Q: What is the target, and where is the site?

A: It is SecB, a protein-export chaperone from Lachnospiraceae. The site is an exposed strand with neighboring helices and a loop.

Q: The target sequence is: MDCVLKLNALVFDDITFKRLGMHSDNELEISFSVSIGTNIADQDIKKVSVKVLGEKREEYSFEIQASGFFSFEGNAEDSIIQQNAVAIVMPYIRSEVSLLTAQPGVEPVVIPPLNIAEMMSDNKR

The starting 64-residue minibinder is: GESDEWATQRFTFRLRLFPEPDGKIKIIVEVWYEGDDEPRTFTYIFDEDTDELERIEVEEERRF

Folding the sequences together gives this model.
Amino acid sequence: MDCVLKLNALVFDDITFKRLGMHSDNELEISFSVSIGTNIADQDIKKVSVKVLGEKREEYSFEIQASGFFSFEGNAEDSIIQQNAVAIVMPYIRSEVSLLTAQPGVEPVVIPPLNIAEMMSDNKR
Amino acid sequence: GESDEWATQRFTFRLRLFPEPDGKIKIIVEVWYEGDDEPRTFTYIFDEDTDELERIEVEEERRF
């Protein structure tokens, strides 16, 4: 309870949507490439970069690139700070996916709130 | 930062969403940590009506 992780800035570096065709029954596949950076000169400064690639074959594709910049105050393990930073960025990504798919001729997509801590927890790798 | 240097860690995950009867969605999540050859897999059932996400353990997902 003695820790503060502050989101100082979040930007979308790229947002694209491309319609490939009319409606299809293909599955939607969404890939997330997450990079978590710690500033070399100041360990309390973190950056989360996410590249999102979505594809519903024969219907549409999209790409989102986002960067979140954080400052941390307190005493916690780096892995916990990283998990929380990613968890803070993900709702913004989910909102953008919802906006990109909330258009005529497209069935809206809502990515559910995934358990980031569970997905990022130590798996001895 | 343009001029900053960062020590980075990476991971990737992929979601595949499959509509199910009763308005539920099956979600298969594969997670790769930096350096991994094989993903760790999570399977969830999401209920759009209640906004509830439940993790399940399954071996029978091969039939989609």
């Amino acid at each position: 309870m003695d820790c503060v992780l502050k989101l100082n800035a979040l930007v979308f570096d790229d947002i694209t949507f491309k319609r490939l065709g009319m409606h299809s029954d293909n599955e939607l596949e969404i890939s997330f490439s997450v990079s978590i950076g710690t500033n070399i000169a100041d360990q309390d400064i973190k950056k989360v970069s996410v590249k999102v690639l979505g594809e519903k074959r024969e219907e549409y594709s999209f790409e989102i690139q986002a960067s979140g910049f954080f400052s941390f105050e307190g005493n916690a393990e780096d892995s916990i700070i990283q998990q929380n930073a990613v968890a803070i960025v993900m709702p913004y990504i989910r909102s953008e996916v919802s906006l990109l798919t909330a258009q005529p001729g497209v069935e809206p997509v809502v990515i559910p709130p995934l358990n980031i801590a569970e997905m990022m927890s130590d798996n001895k790798r | 930062g343009e001029s900053d240097e960062w020590a980075t860690q990476r991971f990737t995950f992929r979601l595949r969403l499959f509509p199910e009867p009763d308005g539920k969605i099956k979600i298969i999540v594969e997670v790769w940590y930096e350096g991994d050859d094989e993903p760790r897999t999570f399977t969830y059932i999401f209920d759009e009506d209640t906004d509830e996400l439940e993790r399940i353990e399954v071996e029978e997902e091969r039939r989609f």

How do they meet?

A: The binder's first strand pairs with target residues L28 to T38, while its other strands cover the target's P112 to M120. All structures and binding effects here are computed, so they are plausible guesses rather than measurements.

Q: Each step substitutes one binder residue in the baseline, the best design so far. Binder T8 grazes target S35, I36 and G37. What would you anticipate from T8V?

A: Essentially no predicted change. Valine grazes the same residues, so the hydroxyl seems dispensable.

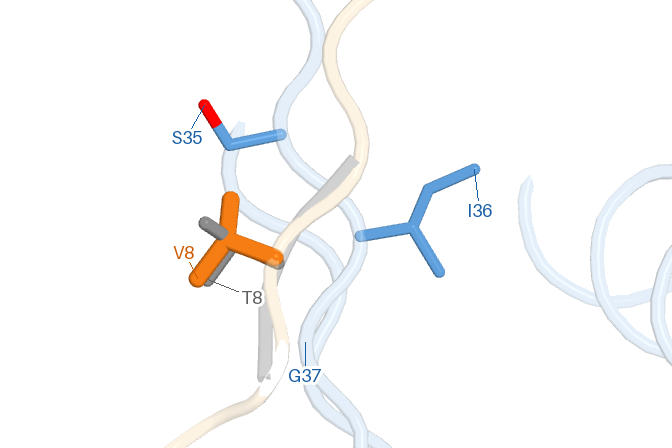
T8V beside target S35, I36 and G37, with the old side chain gray, the new one orange and target residues blue. Here and below, any dashes link polar atoms that lie close in one sampled model; the discussion ignores those that don't recur across predictions.

Q: Binder F42 rests on target E118 and M119. Is F42Y worse than the baseline?

A: No, it is predicted to be equivalent. Tyrosine hydrogen-bonds to target D122 but gives up that packing, perhaps an even trade.

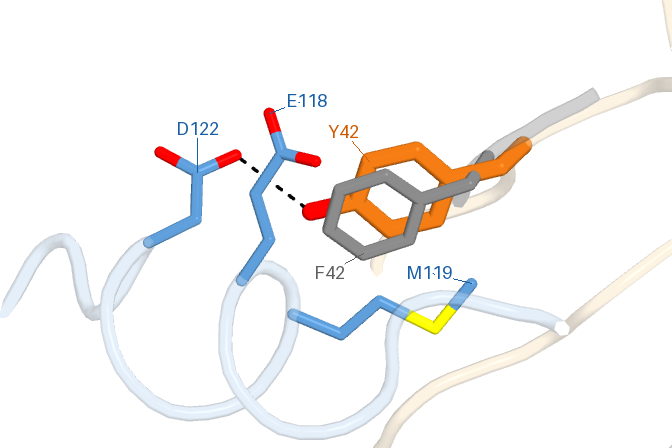
F42Y with target E118, M119 and D122.

Q: Binder V31, on the second strand, touches target M119. Will V31F engage the target more strongly?

A: Yes, far more strongly in the prediction, and it becomes the baseline. The ring reaches target M119 and M120, while binder F11 and F13 gain target I116, though each gives up another contact. Phenylalanine probably fills hydrophobic space that valine leaves open.

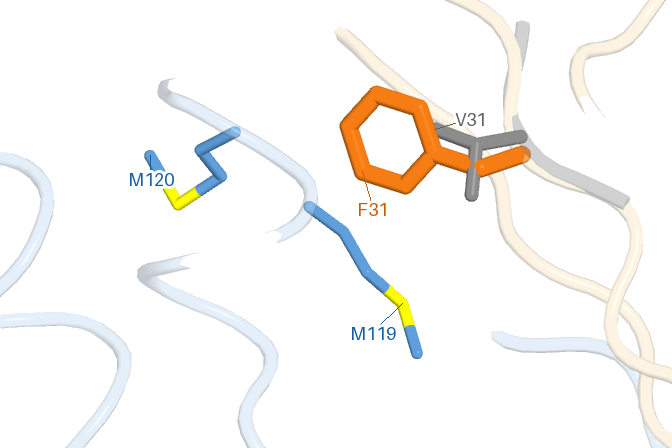
V31F with target M119 and M120.

Q: Binder R40 hydrogen-bonds to the backbone of target M119. Is R40Y a gain or a loss?

A: Computationally, a wash. Tyrosine lies against target N123, K124 and R125, which may offset the lost bond.

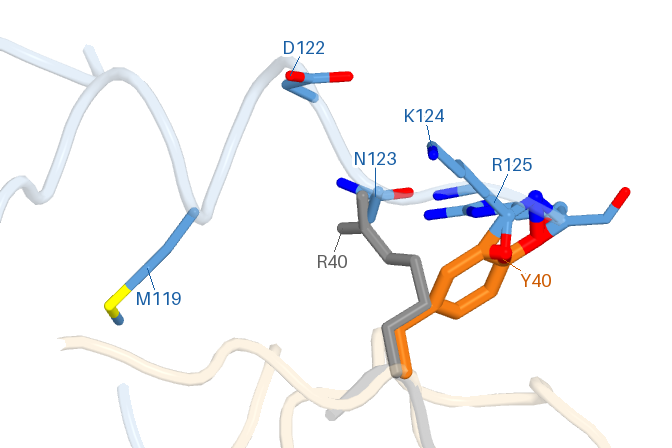
R40Y with target M119 and D122 to R125.

Q: Binder L15 sits against target F32 and L114. True or false: with L15I, the design binds less well.

A: False; it is expected to bind just as well. Isoleucine keeps target F32 and swaps L114 for I30 and I111, apparently an equally good fit.

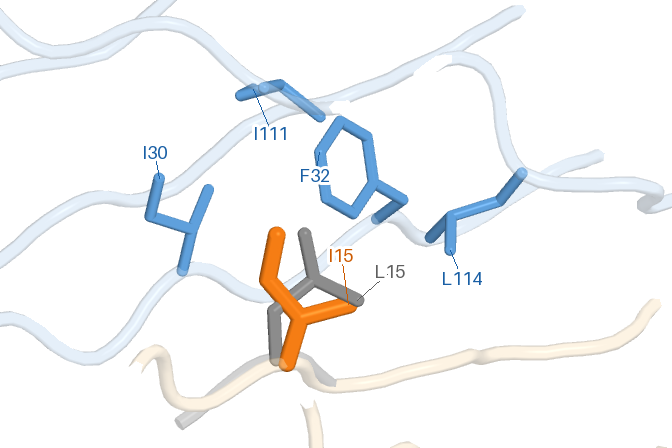
L15I with target I30, F32, I111 and L114.

Q: Binder E60, in a loop, has no lasting target contact. What should E60R do?

A: Essentially nothing, by prediction. Arginine finds no partner either, which probably makes the charge reversal irrelevant.

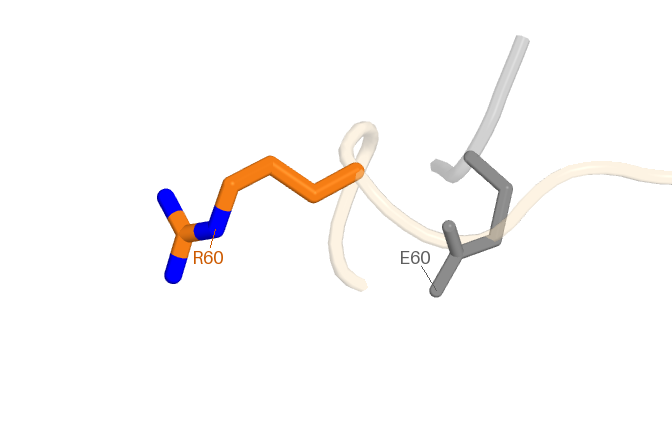
E60R, with no target residue near enough to draw.

Q: Binder F11 nestles among target V34, V86, I116 and M120. Is F11Q worse?

A: Yes, it is predicted to be far worse. Glutamine keeps the backbone pairing with target V34 but loses all that packing. A polar amide likely suits this greasy pocket poorly.

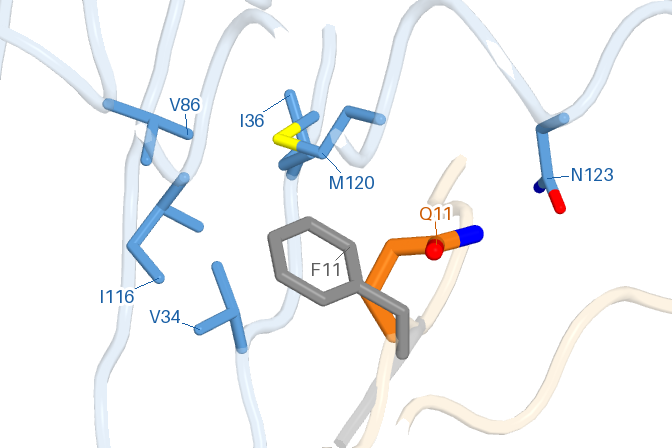
F11Q with target V34, V86, I116 and M120.

Q: Binder R14 lies across target E29 and S31. Will R14K bind more strongly?

A: No, about as strongly in the model. Lysine touches target S31 and forms a salt bridge with E29, so either positive residue seems to serve.

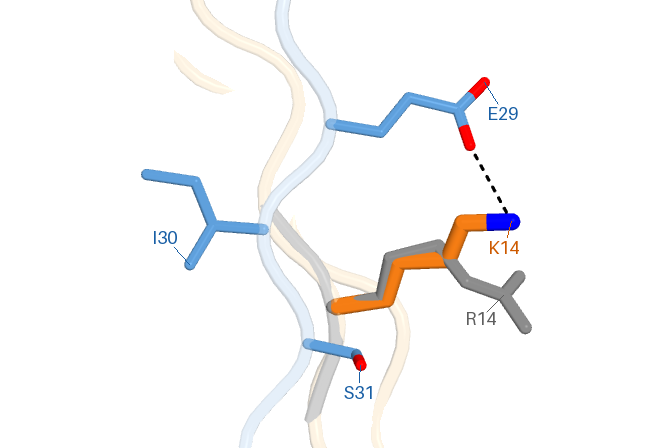
R14K with target E29, I30 and S31.

Q: Back to binder L15, against target F32 and L114. Is L15F a gain or a loss?

A: A predicted loss. The ring adds target I30 and I111, but binder Y33 loses target M120 and binder L53 loses target P112. Since isoleucine is tolerated, the extra bulk may unsettle the surrounding fit.

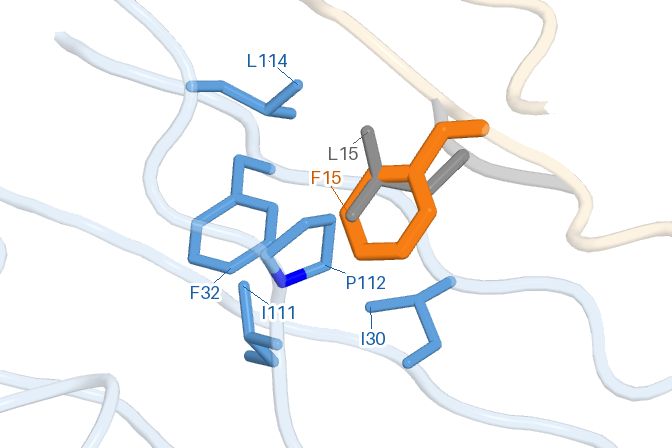
L15F with target I30, F32, I111 and L114.

Q: Binder A7 pairs with target T38 through its backbone. True or false: A7Y weakens binding.

A: False; computed binding holds level. Tyrosine keeps the backbone bond and adds no steady contact, so its ring seems to go unused.

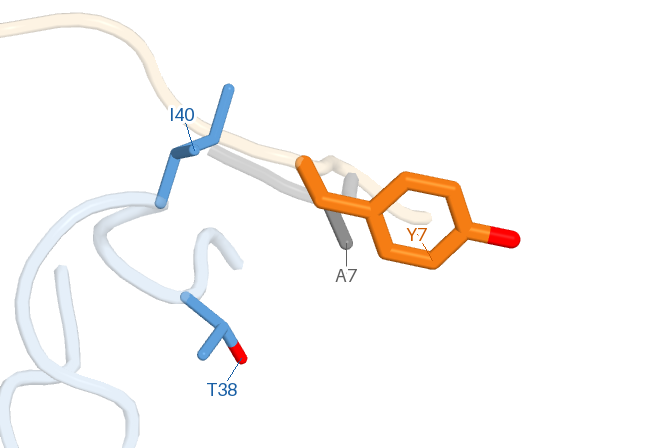
A7Y with target T38 and I40.

Q: In the present baseline, binder F42 leans on target M119. What do you expect from F42H?

A: Essentially no predicted change. Histidine leaves target M119 and only brushes N123, but binder F31 and Y33 gain contact with target N123, possibly compensating.

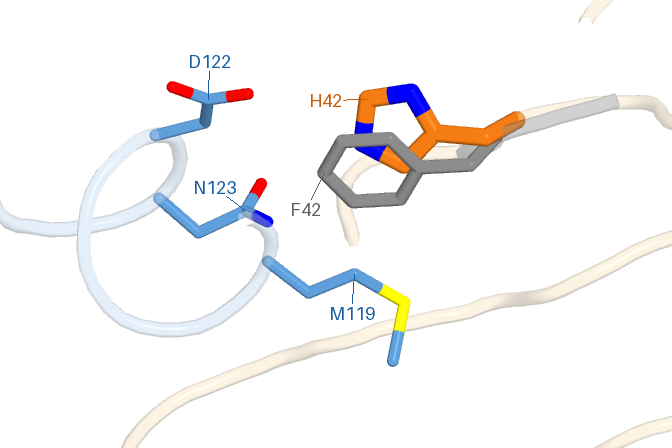
F42H with target M119, D122 and N123.

Q: Again starting from binder F42 on target M119, is F42Y worse with V31F in place?

A: No, it is predicted to be better, and it becomes the baseline. Tyrosine now keeps target M119 while hydrogen-bonding to D122 and N123. Binder F31 may position this region so that ring and hydroxyl both contribute, which neither the earlier tyrosine nor histidine achieves.

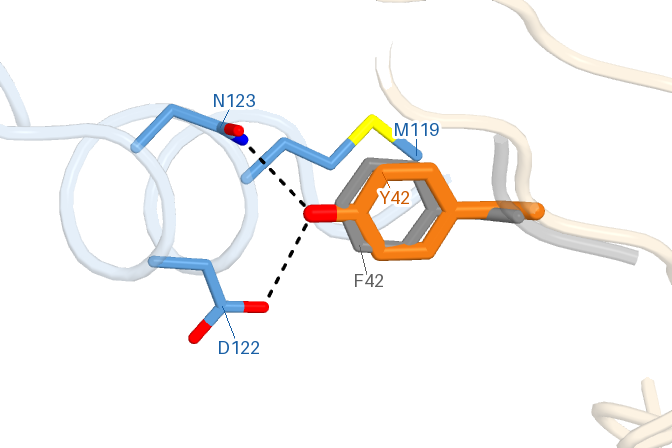
F42Y with target M119, D122 and N123.

Q: Binder T12 skims target F32 and S33. Will T12F engage more strongly?

A: No, about as strongly, the model suggests. The ring settles on target S33, a small polar residue that probably offers little hydrophobic reward.

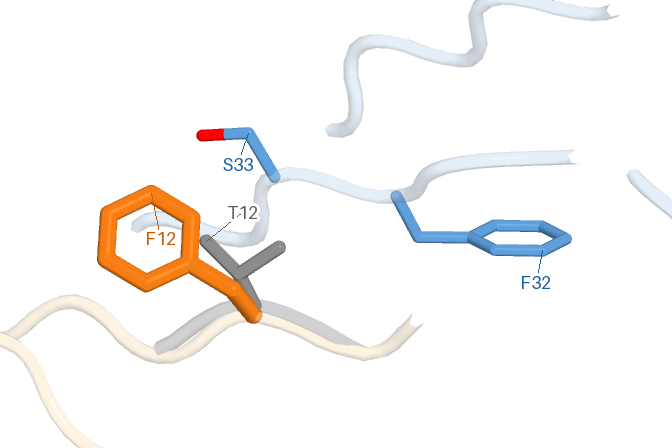
T12F with target F32 and S33.

Q: Binder A7 still has just its backbone bond to target T38. Is A7R a gain or a loss?

A: Seemingly neither, as computed. Arginine packs against target T38 and hydrogen-bonds to Q43, but nearby target K46 shares its charge and may cancel the benefit.

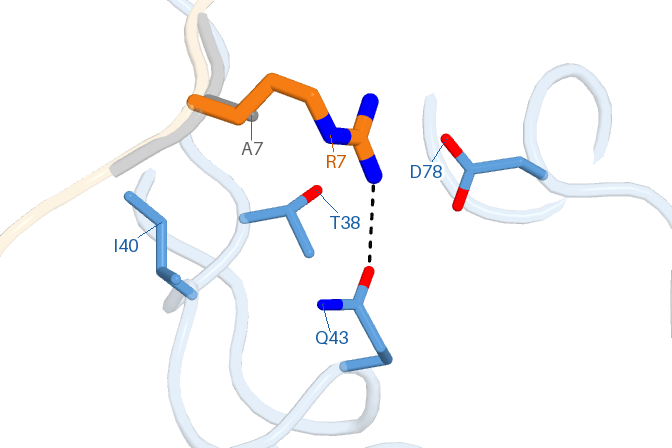
A7R with target T38, I40, Q43 and D78.

Q: Binder L15 still touches target F32 and L114. True or false: L15I binds less well than the current baseline.

A: False; the prediction is again level. Isoleucine makes the same trade of target L114 for I30 and I111, suggesting that either aliphatic shape fits.

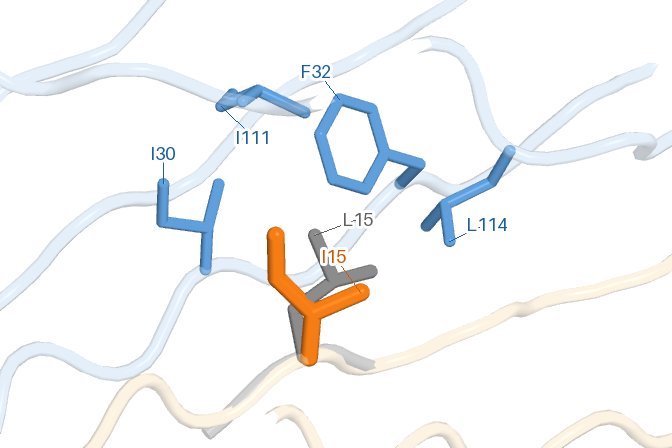
L15I with target I30, F32, I111 and L114.

Q: Binder F46 covers target P112. What would F46Y bring?

A: Essentially no change in modelled binding. Tyrosine keeps target P112 and adds P113, but its hydroxyl forms no bond to the target, so the ring presumably does the work.

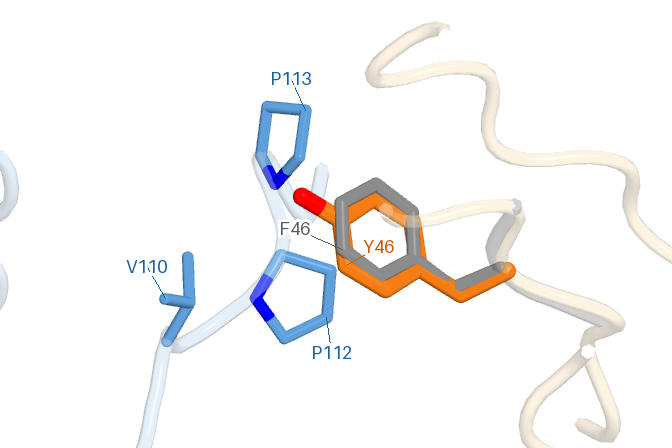
F46Y with target V110, P112 and P113.

Q: Binder F13 presses against target F32, M90 and I116. Is F13S worse?

A: Yes, worse by prediction. Serine keeps only the backbone pairing with target F32, and binder Y42 loses its bond to target N123. Such a small side chain likely leaves a hydrophobic cavity.

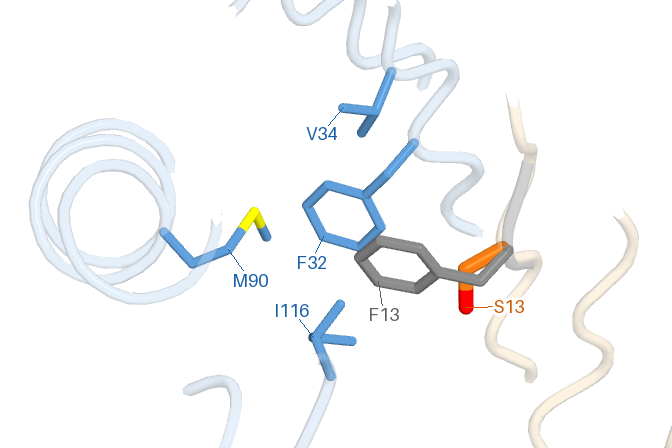
F13S with target F32, V34, M90 and I116.

Q: Binder Q9 makes a backbone bond with target I36. Will Q9V bind more strongly?

A: No, it is expected to bind about as strongly. Valine keeps that bond, which needs no particular side chain.

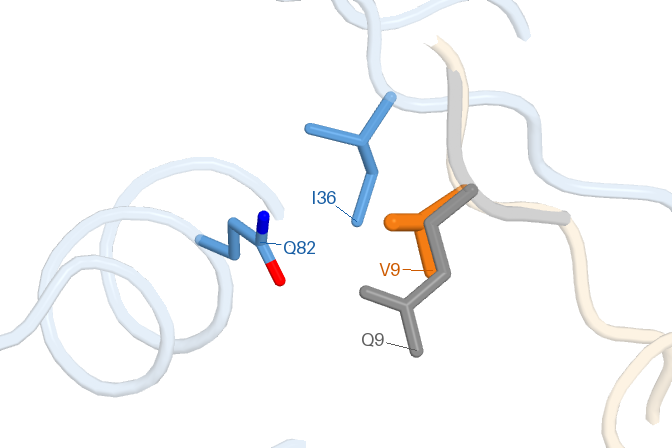
Q9V with target I36 and Q82.

Q: Binder R16 lies along target E27 and E29. Is R16K a gain or a loss?

A: A predicted wash. Lysine leaves target E27 but forms a salt bridge with E29, so the positive charge still appears well placed.

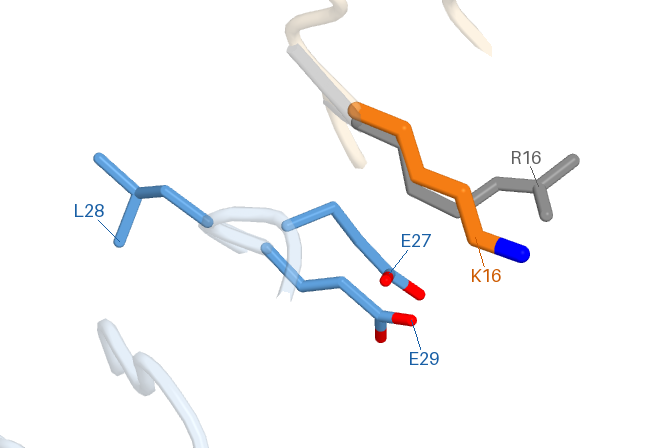
R16K with target E27, L28 and E29.

Q: Which design comes out best overall?

A: V31F+F42Y, predicted to bind far better than the start, with a confidently modelled interface. Its sequence is: GESDEWATQRFTFRLRLFPEPDGKIKIIVEFWYEGDDEPRTYTYIFDEDTDELERIEVEEERRF

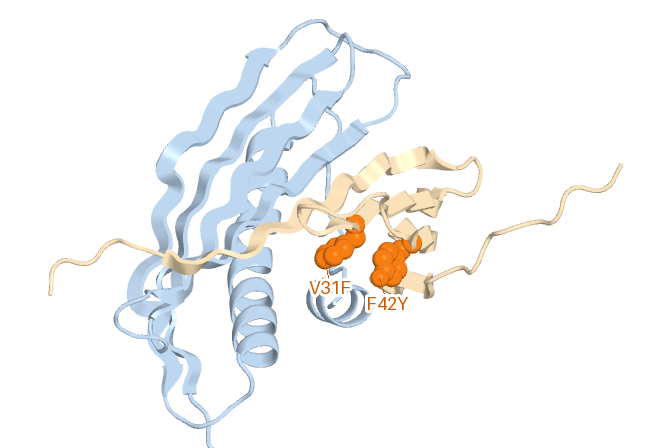
The final complex, with the target pale blue, the binder pale orange and the substituted side chains as orange spheres.

Q: What does this target want from a binder?

A: The predictions favor a strand paired along the target's exposed edge, backed by hydrophobic side chains. Binder F11 and F13 carry packing against target V34, V86, F32, M90 and I116, and an aromatic ring at binder position 31 covers target M119 and M120. With that ring present, tyrosine at binder position 42 is favored for combining packing with hydrogen bonds to target D122 and N123.

Binder position 15 suits leucine or isoleucine, while arginine and lysine serve equally at 14 and 16, near target E29. Binder positions 7, 8, 9, 12, 40, 46 and 60 tolerate the substitutions tried without predicted gain. The predictions argue against polar replacements at 11 and 13, and against a bulky ring at 15, even though it touches more of the target.